Editing a helical minibinder against a DNA polymerase beta domain protein region from Thermaerobacter

The target was a DNA polymerase beta domain protein region from Thermaerobacter, and the sequence used may be one domain of the full protein.

Target sequence: MQVRVWKIDRGAVLEQVKRWADDLLRRVAEVEAVVLFGSMARGDATAHSDVDLLIVLRQSDLPFHERGRSIPHPPVPVPVELFPYTVAEVETMLREGWGMAVPAARDGLVLAERDGAWKALISG

The binder was a 66-residue chain of three helices, rich in glutamate and lysine.

Starting design: SMRKYFEEQLEKLKEAFEKAKNKPEIRKIIERLEFFRKEFEGSDLEDLIDIIEELIKEYKEEAKKR

Modelled complex:
């Protein structure tokens, strides 16, 4: 039954990450959006692809590498990478056309957002 | 994967520097390098900071010449 296991694992992973993202928004007021990007979002993922998540924060006084210490990873059996950037940093990336906000806006899947926050950022 | 992403961003900045035509373009590249240097501080990617600082120094000197 290998085919059924592989299909369920990928679909189950995405559903678990979506539920996790909804919960994160409910628990952490500073989180404005969670956006899945990269190969998993584009649908060209392999069995070894990571879950890459842009976590948009209203603001942060912390260095980048410290921002994620309070954000538990989704409980999924694949590697997860969190990219916690502030609204201001995302705006700069989009306005200037660099950074991971660009592929996130182009090909990303919004898993959760507060009051259309991501839609507003990519429409600006 | 985060390391690979940032290494790719550094390569893109090096390419942008090779194409830069004036001081404002070089200074924008330096600002992006400073952004990454600040983001890597205290992380597993600290070895990239040495590379970034060397690039910043080189690009600041080039901006002074132009």
């Amino acid at each position: 039954m290998q085919v059924r296991v592989w299909k369920i694992d990928r679909g189950a992973v995405l559903e678990q990450v979506k539920r996790w993202a909804d919960d994160l928004l409910r628990r952490v007021a500073e989180v404005e959006a969670v956006v899945l990007f990269g190969s998993m979002a584009r649908g060209d993922a392999t069995a070894h692809s990571d879950v890459d998540l842009l976590i948009v924060l209203r603001q942060s006084d912390l260095p980048f590498h410290e921002r994620g210490r309070s954000i538990p990873h989704p409980p999924v059996p694949v590697p997860v990478e969190l990219f916690p950037y502030t609204v201001a940093e995302v705006e700069t990336m989009l306005r200037e056309g660099w950074g991971m906000a660009v592929p996130a806006a182009r090909d990303g899947l919004v898993l959760a957002e507060r009051d259309g926050a991501w839609k507003a950022l990519i429409s600006g | 994967s985060m390391r690979k992403y940032f290494e790719e961003q550094l390569e893109k900045l090096k390419e942008a520097f090779e194409k830069a035509k004036n001081k404002p373009e070089i200074r924008k590249i330096i600002e992006r390098l400073e952004f990454f240097r600040k983001e890597f501080e205290g992380s597993d990617l600290e070895d990239l900071i040495d590379i970034i600082e060397e690039l910043i120094k080189e690009y600041k000197e080039e901006a002074k010449k132009r």

Every structure and every verdict below came out of a computer model's judgment of the interface; nothing was measured. The model could not place the starting design on the target with any confidence, so its side chains had no known contacts. Each candidate carried one or more edits to the best design so far, called the parent, and replaced it only if it ranked higher.

The first candidate carried M2A, near the start of the binder's helix 1. It scored level with the parent, which stayed. Ala2 was modelled against the target's Phe83, but with no reliable placement of Met2 for comparison, the contacts cannot say what the smaller side chain cost or gained.

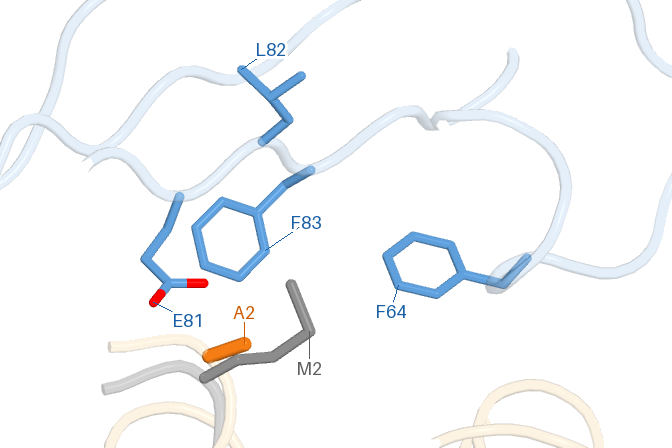
Close-up of M2A, with the old side chain in gray, the new one in orange and the target's Phe64, Glu81, Leu82 and Phe83 in blue. In every panel, a dashed line is a polar contact in that particular model; the discussion ignores those that don't recur across predictions.

The next candidate carried E39F, on the binder's helix 2, trading a charged side chain for a large aromatic one. Predicted binding was no different, and the parent was kept. Neither Glu39 nor Phe39 had a dependable position, so the result has no structural explanation.

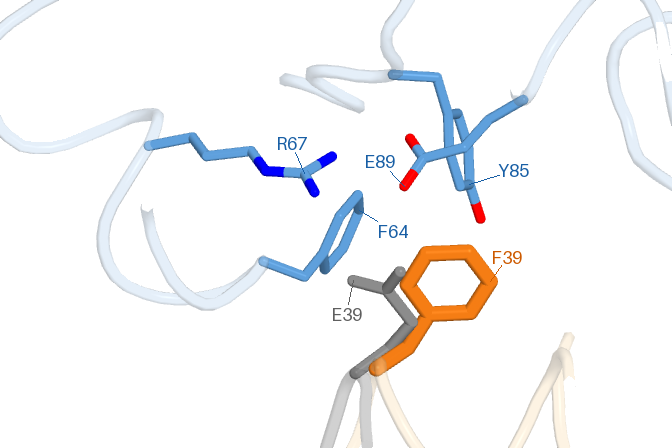
Close-up of E39F with the target's Phe64, Arg67, Tyr85 and Glu89.

The same position was then given a smaller greasy side chain, E39V. This too came out even with the parent, which remained in place. Val39 did settle against the target's Phe64, a plausible pairing of two nonpolar groups, yet that contact brought no predicted gain.

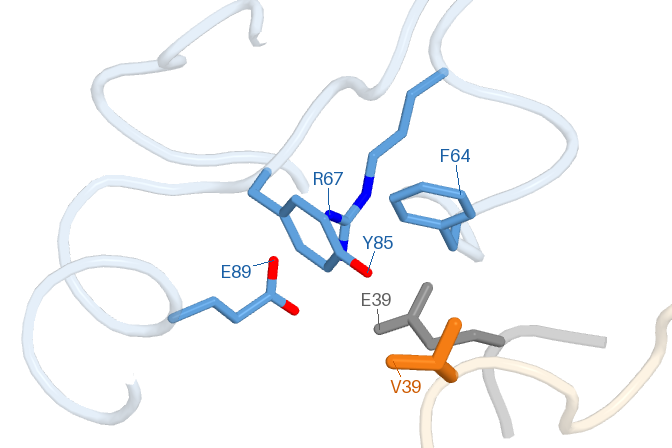
Close-up of E39V with the target's Phe64, Arg67, Tyr85 and Glu89.

Two edits on helix 1 came together next, Y5F and Q9E. The pair scored above the parent and became the new one. Phe5 now lay against the target's Gly99, Met100 and Pro103, while Glu9 made only slight contact with Trp98 and Gly99. A ring without a hydroxyl probably suits that largely nonpolar patch, but the edits were not tested apart, so the gain belongs to the pair.

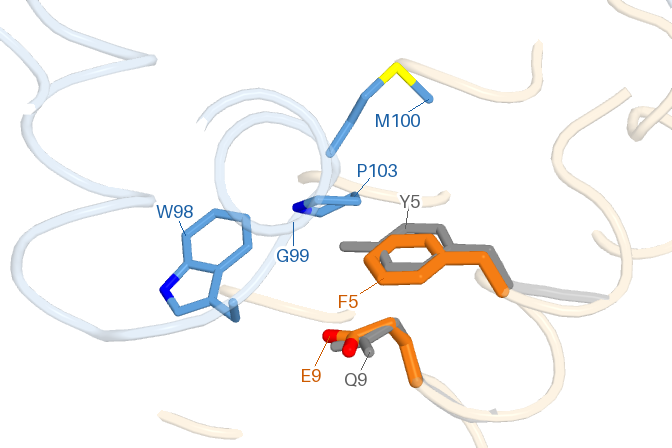
Close-up of Y5F and Q9E, the old binder laid onto the new pose, with the target's Trp98, Gly99, Met100 and Pro103.

Position 5 was edited again, as F5H, alongside S1N in the loop before helix 1. The candidate ranked about equal to the parent and was not carried forward. His5 gave up Gly99 and Pro103 for the target's Asp52 and Phe83, keeping Met100 and adding a hydrogen bond to Asp52. The backbone at residue 1 still bonded to the target's Asp50 and now reached Glu81 as well. The new polar contacts may have offset the lost packing.

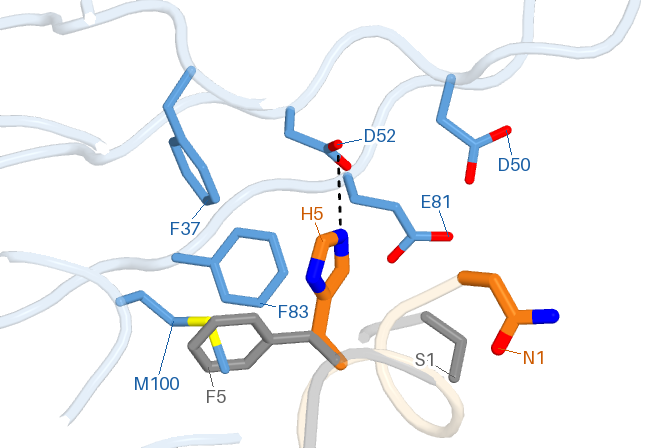
Close-up of F5H and S1N, the old binder laid onto the new pose, with the target's Phe37, Asp50, Asp52, Glu81, Phe83 and Met100.

Next came a single edit, F6Y, one residue further along helix 1. Predicted binding was far stronger, and this candidate became the parent. Both Phe6 and Tyr6 packed on the target's Met100, so the listed contact at this position did not change. Elsewhere, the binder's Lys28 gained a salt bridge to the target's Glu96. That may have helped, but it hardly accounts for so large a step.

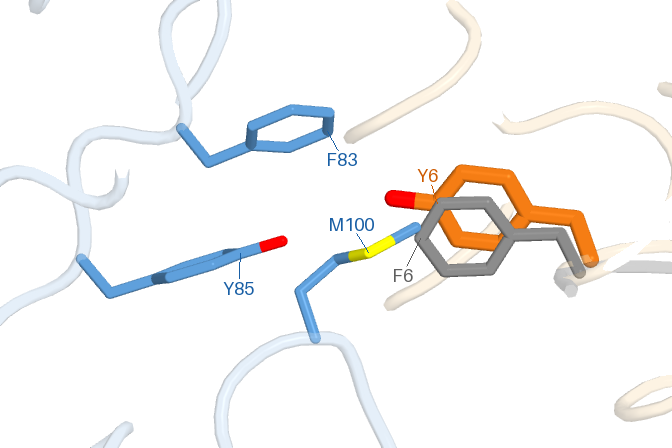
Close-up of F6Y with the target's Phe83, Tyr85 and Met100.

The next candidate combined S1T with F5M. It came out far behind in the prediction, and the parent stood. Met5 left the target's Gly99 and Pro103 for Phe37, Asp52 and Phe83, while the binder's Met2 lost Phe37, Asp52 and Met100. The backbone bond from residue 1 to Asp50 also went. It seems that Met5 took over ground Met2 had held, though S1T may share the blame.

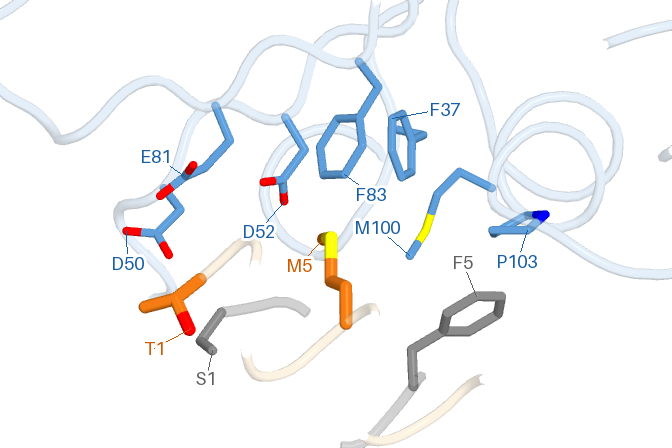
Close-up of F5M and S1T with the target's Phe37, Asp50, Asp52, Glu81, Phe83, Met100 and Pro103.

Three edits followed together: P24K and F35M on helix 2, and I56L on helix 3. The candidate scored far below the parent and was dropped. Pro24 and Ile56 had no steady contact with the target, whereas Phe35 had packed on its Tyr85, Glu89, Met93 and Trp98. None of the three new side chains could be placed reliably. Loss of the aromatic ring is the likeliest cause, but this candidate alone cannot prove it.

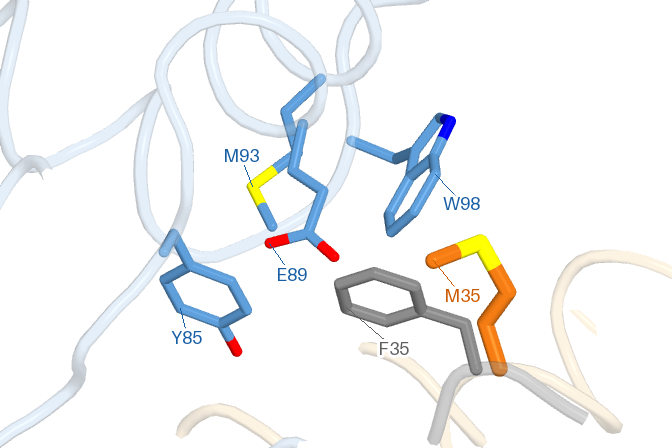
Close-up of F35M with the target's Tyr85, Glu89, Met93 and Trp98.

S43F, near the end of helix 2, was tried alone. Predicted binding was weaker, and the parent was retained. Ser43 had touched nothing steadily, while Phe43 packed on the target's Phe64 and Phe83. Against that, the binder's Met2 lost Phe37 and Asp52, and Ser1 lost its backbone bond to Asp50. Presumably the losses outweighed the new aromatic contacts.

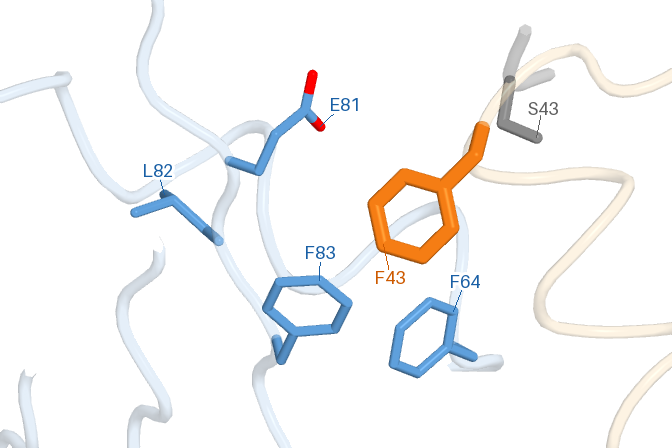
Close-up of S43F with the target's Phe64, Glu81, Leu82 and Phe83.

Helix 1 was edited twice in the next candidate, with M2R and E9D. It ranked far below the parent and went no further. Arg2 formed a salt bridge with the target's Glu81 and kept Phe83, but lost Phe37, Asp52 and Met100. Phe5 also came away from Gly99 and Pro103. One new charge pair apparently did not repay the lost packing; how much E9D contributed is unknown.

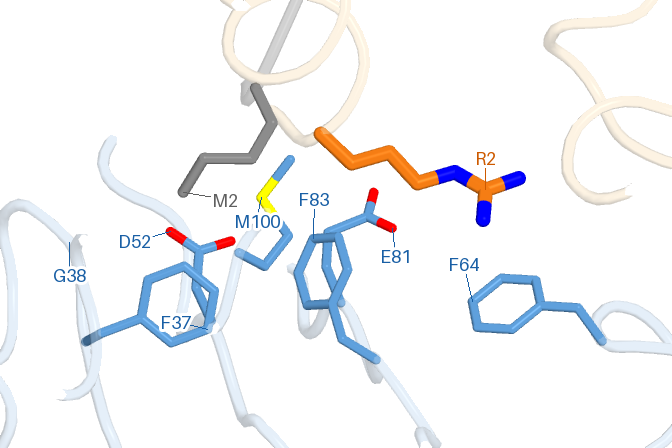
Close-up of M2R with the target's Phe37, Gly38, Asp52, Phe64, Glu81, Phe83 and Met100.

E9K on helix 1 was then paired with E41Q on helix 2. The result was far weaker predicted binding, so the parent did not change. The original glutamates had only grazed the target, Glu9 at Trp98 and Gly99 and Glu41 at His65, and neither replacement had a trustworthy position. Such light contacts do not explain so heavy a loss.

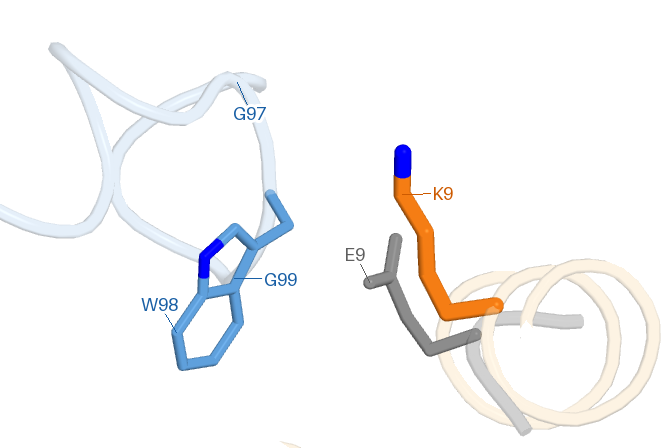
Close-up of E9K with the target's Gly97, Trp98 and Gly99.

Two helix 2 residues changed next, R32L and E39Y. This candidate fell far behind the parent and was set aside. Arg32 had held a salt bridge to the target's Glu96 and packed on Trp98; Glu39 had packed on Phe64 and Tyr85 and hydrogen-bonded to Tyr85. Neither new side chain was placed with confidence. Leucine cannot replace arginine's charge, which may be part of the reason, but the two edits cannot be separated.

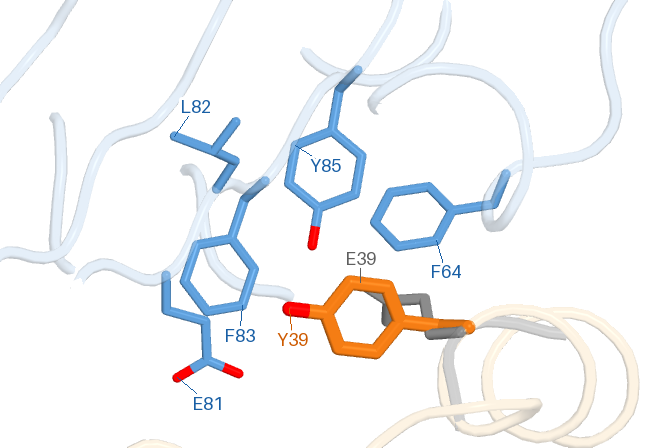
Close-up of E39Y, the variant laid onto the earlier design's pose, with the target's Phe64, Glu81, Leu82, Phe83 and Tyr85.

F35M returned, this time by itself. It scored far below the parent, which was kept. Phe35's packing on the target's Tyr85, Glu89, Met93 and Trp98 was replaced by a side chain with no reliable position. This single edit was therefore enough to cause a large predicted loss, likely because methionine has no aromatic ring to set among those residues.

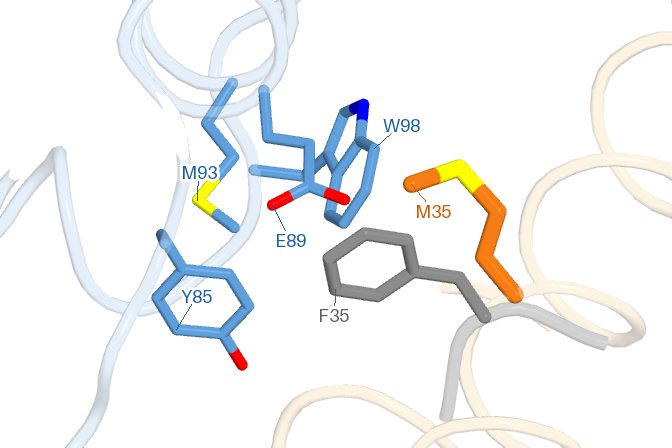
Close-up of F35M with the target's Tyr85, Glu89, Met93 and Trp98.

Three helix 2 edits came next: K28R, E31F and K38S. Together they came out ahead of the parent and were carried forward. Phe31 packed on the target's Trp98, where Glu31 had found no steady partner. Ser38 lightly touched Phe64 and His65, and Glu41 now packed on His65. The salt bridges from residues 28 and 32 to Glu96 both disappeared. The added aromatic contact may have made up for them, though no edit was isolated.

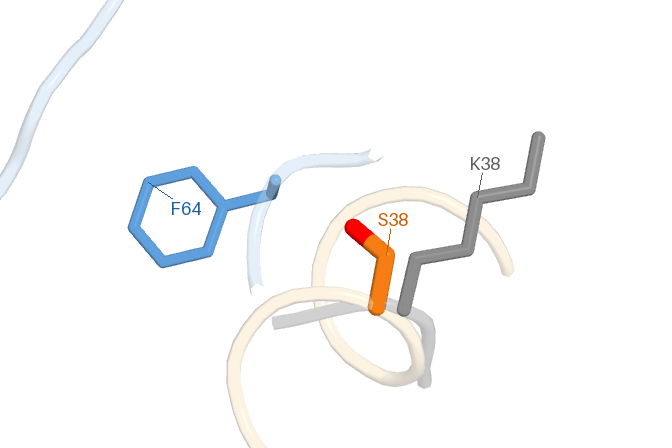
Close-up of K38S with the target's Phe64.

F31M and R32A, neighbors on helix 2, were then combined. Predicted binding was far weaker, and the parent stayed. Met31 lost the steady contact with the target's Trp98, Ala32 still packed there, and the whole pose shifted. Two smaller or less aromatic side chains probably gripped the tryptophan less well, but the shift blurs any finer reading.

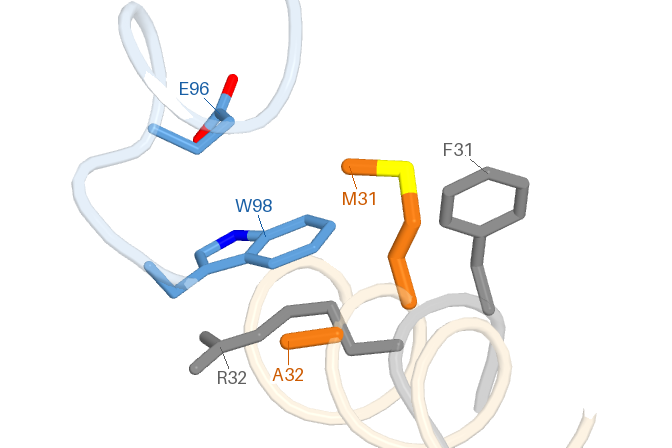
Close-up of R32A and F31M with the target's Glu96 and Trp98.

The next candidate joined F36L and E39R, also on helix 2. It ranked far below the parent and was discarded. Phe36 had packed on the target's Trp98 and Gly99, and Glu39 on Phe64 and Tyr85, with a hydrogen bond to Tyr85. Neither replacement could be placed confidently. Losing a ring at 36 and reversing the charge at 39 could each have hurt.

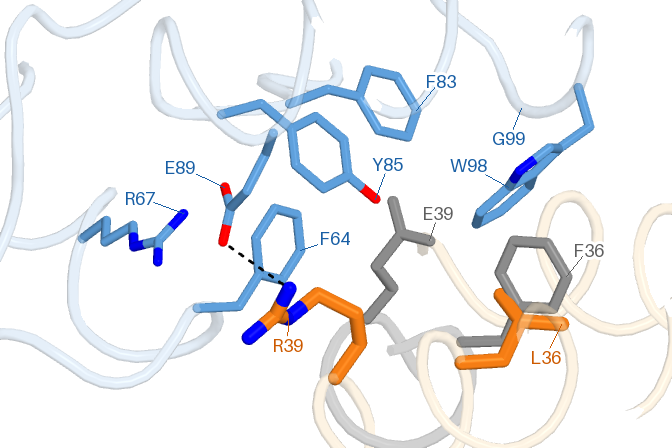
Close-up of E39R and F36L with the target's Phe64, Arg67, Phe83, Tyr85, Glu89, Trp98 and Gly99.

S43F came back, now together with E41L. This time the candidate scored above the parent and replaced it. Leu41 kept the packing on the target's His65, and Phe43 again met Phe64 and Phe83. Met2 again lost Phe37 and Asp52, so that loss alone does not decide the outcome. Also gone was the closeness of two negative charges, the binder's Asp44 and the target's Glu81. Whether E41L or the altered parent made S43F acceptable remains open.

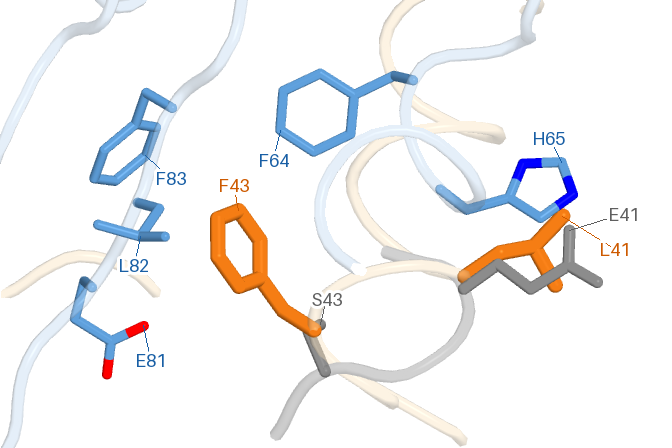
Close-up of S43F and E41L with the target's Phe64, His65, Glu81, Leu82 and Phe83.

K21R, in a loop, and G42E, on helix 2, were tried together. The candidate matched the parent without passing it, so nothing was carried forward. Residue 21 had no steady contact in either form. Glu42 packed on the target's Phe64 and His65, which Gly42 had hardly reached at all, yet the extra contact earned no predicted advantage.

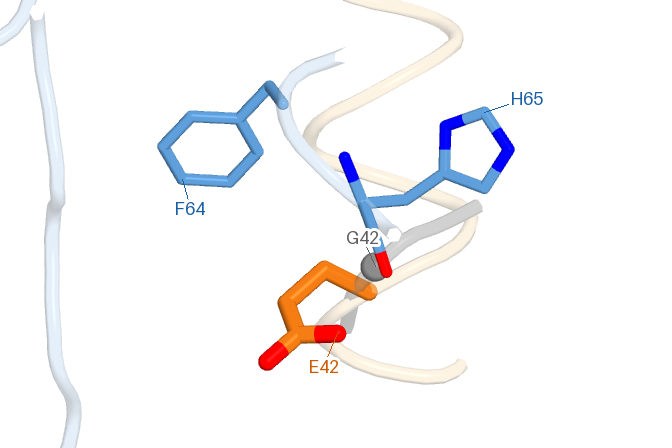
Close-up of G42E with the target's Phe64 and His65.

E9L on helix 1 was paired with F36Y on helix 2. The pair came out far behind, and the parent was kept. Tyr36 exchanged packing on the target's Trp98 and Gly99 for a side-chain hydrogen bond to the backbone of Gly99. Leu9 had no steady contact, and Phe5 lost Gly99 and Pro103. The hydrogen bond evidently did not compensate for the lost packing.

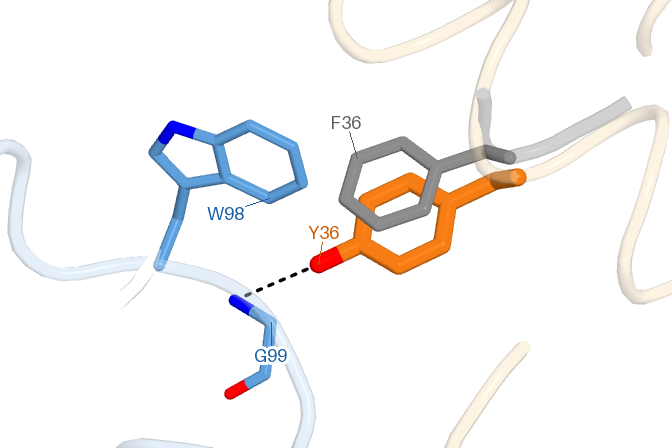
Close-up of F36Y with the target's Trp98 and Gly99.

The best design overall was thus the parent carrying Y5F, Q9E, F6Y, K28R, E31F, K38S, E41L and S43F. It ranked far above the starting design, and the model placed it with confidence.

Final design: SMRKFYEEELEKLKEAFEKAKNKPEIRRIIFRLEFFRSEFLGFDLEDLIDIIEELIKEYKEEAKKR

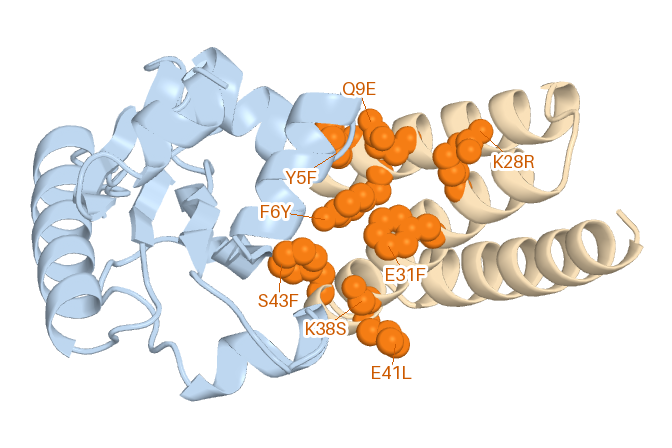
The whole final complex, with the target in pale blue, the binder in pale orange and the side chains that differ from the start as orange spheres.

What the predictions favor on this target is a mostly aromatic and nonpolar face from helices 1 and 2. The firmest lessons come from edits tested alone: phenylalanine at 35, set among Tyr85, Glu89, Met93 and Trp98, where methionine was heavily penalized, and tyrosine rather than phenylalanine at 6, beside Met100, for reasons the contacts do not reveal.

Other preferences rest on combined edits. Phenylalanine suited position 5, against Gly99, Met100 and Pro103; histidine came out level, methionine far behind. Phenylalanines at 31 and 36 served Trp98. Arg32 packed there too, and its replacements did badly, although its salt bridge to Glu96 proved dispensable. Met2 was better not exchanged for arginine once the binder had a defined pose. Glu39, bonded to Tyr85, was best left alone in that pose, though phenylalanine and valine had made no difference in the starting design. Leu41 against His65 and Phe43 against Phe64 and Phe83 worked as a pair, while Phe43 alone had failed in an earlier parent.

The predictions advise against thinning the aromatic cluster around Trp98, and against trading broad packing for a single polar contact. They also caution against changing Glu9, since lysine, aspartate and leucine all appeared in much weaker candidates, though always beside another edit. Added contact is no guarantee either, as Glu42 showed.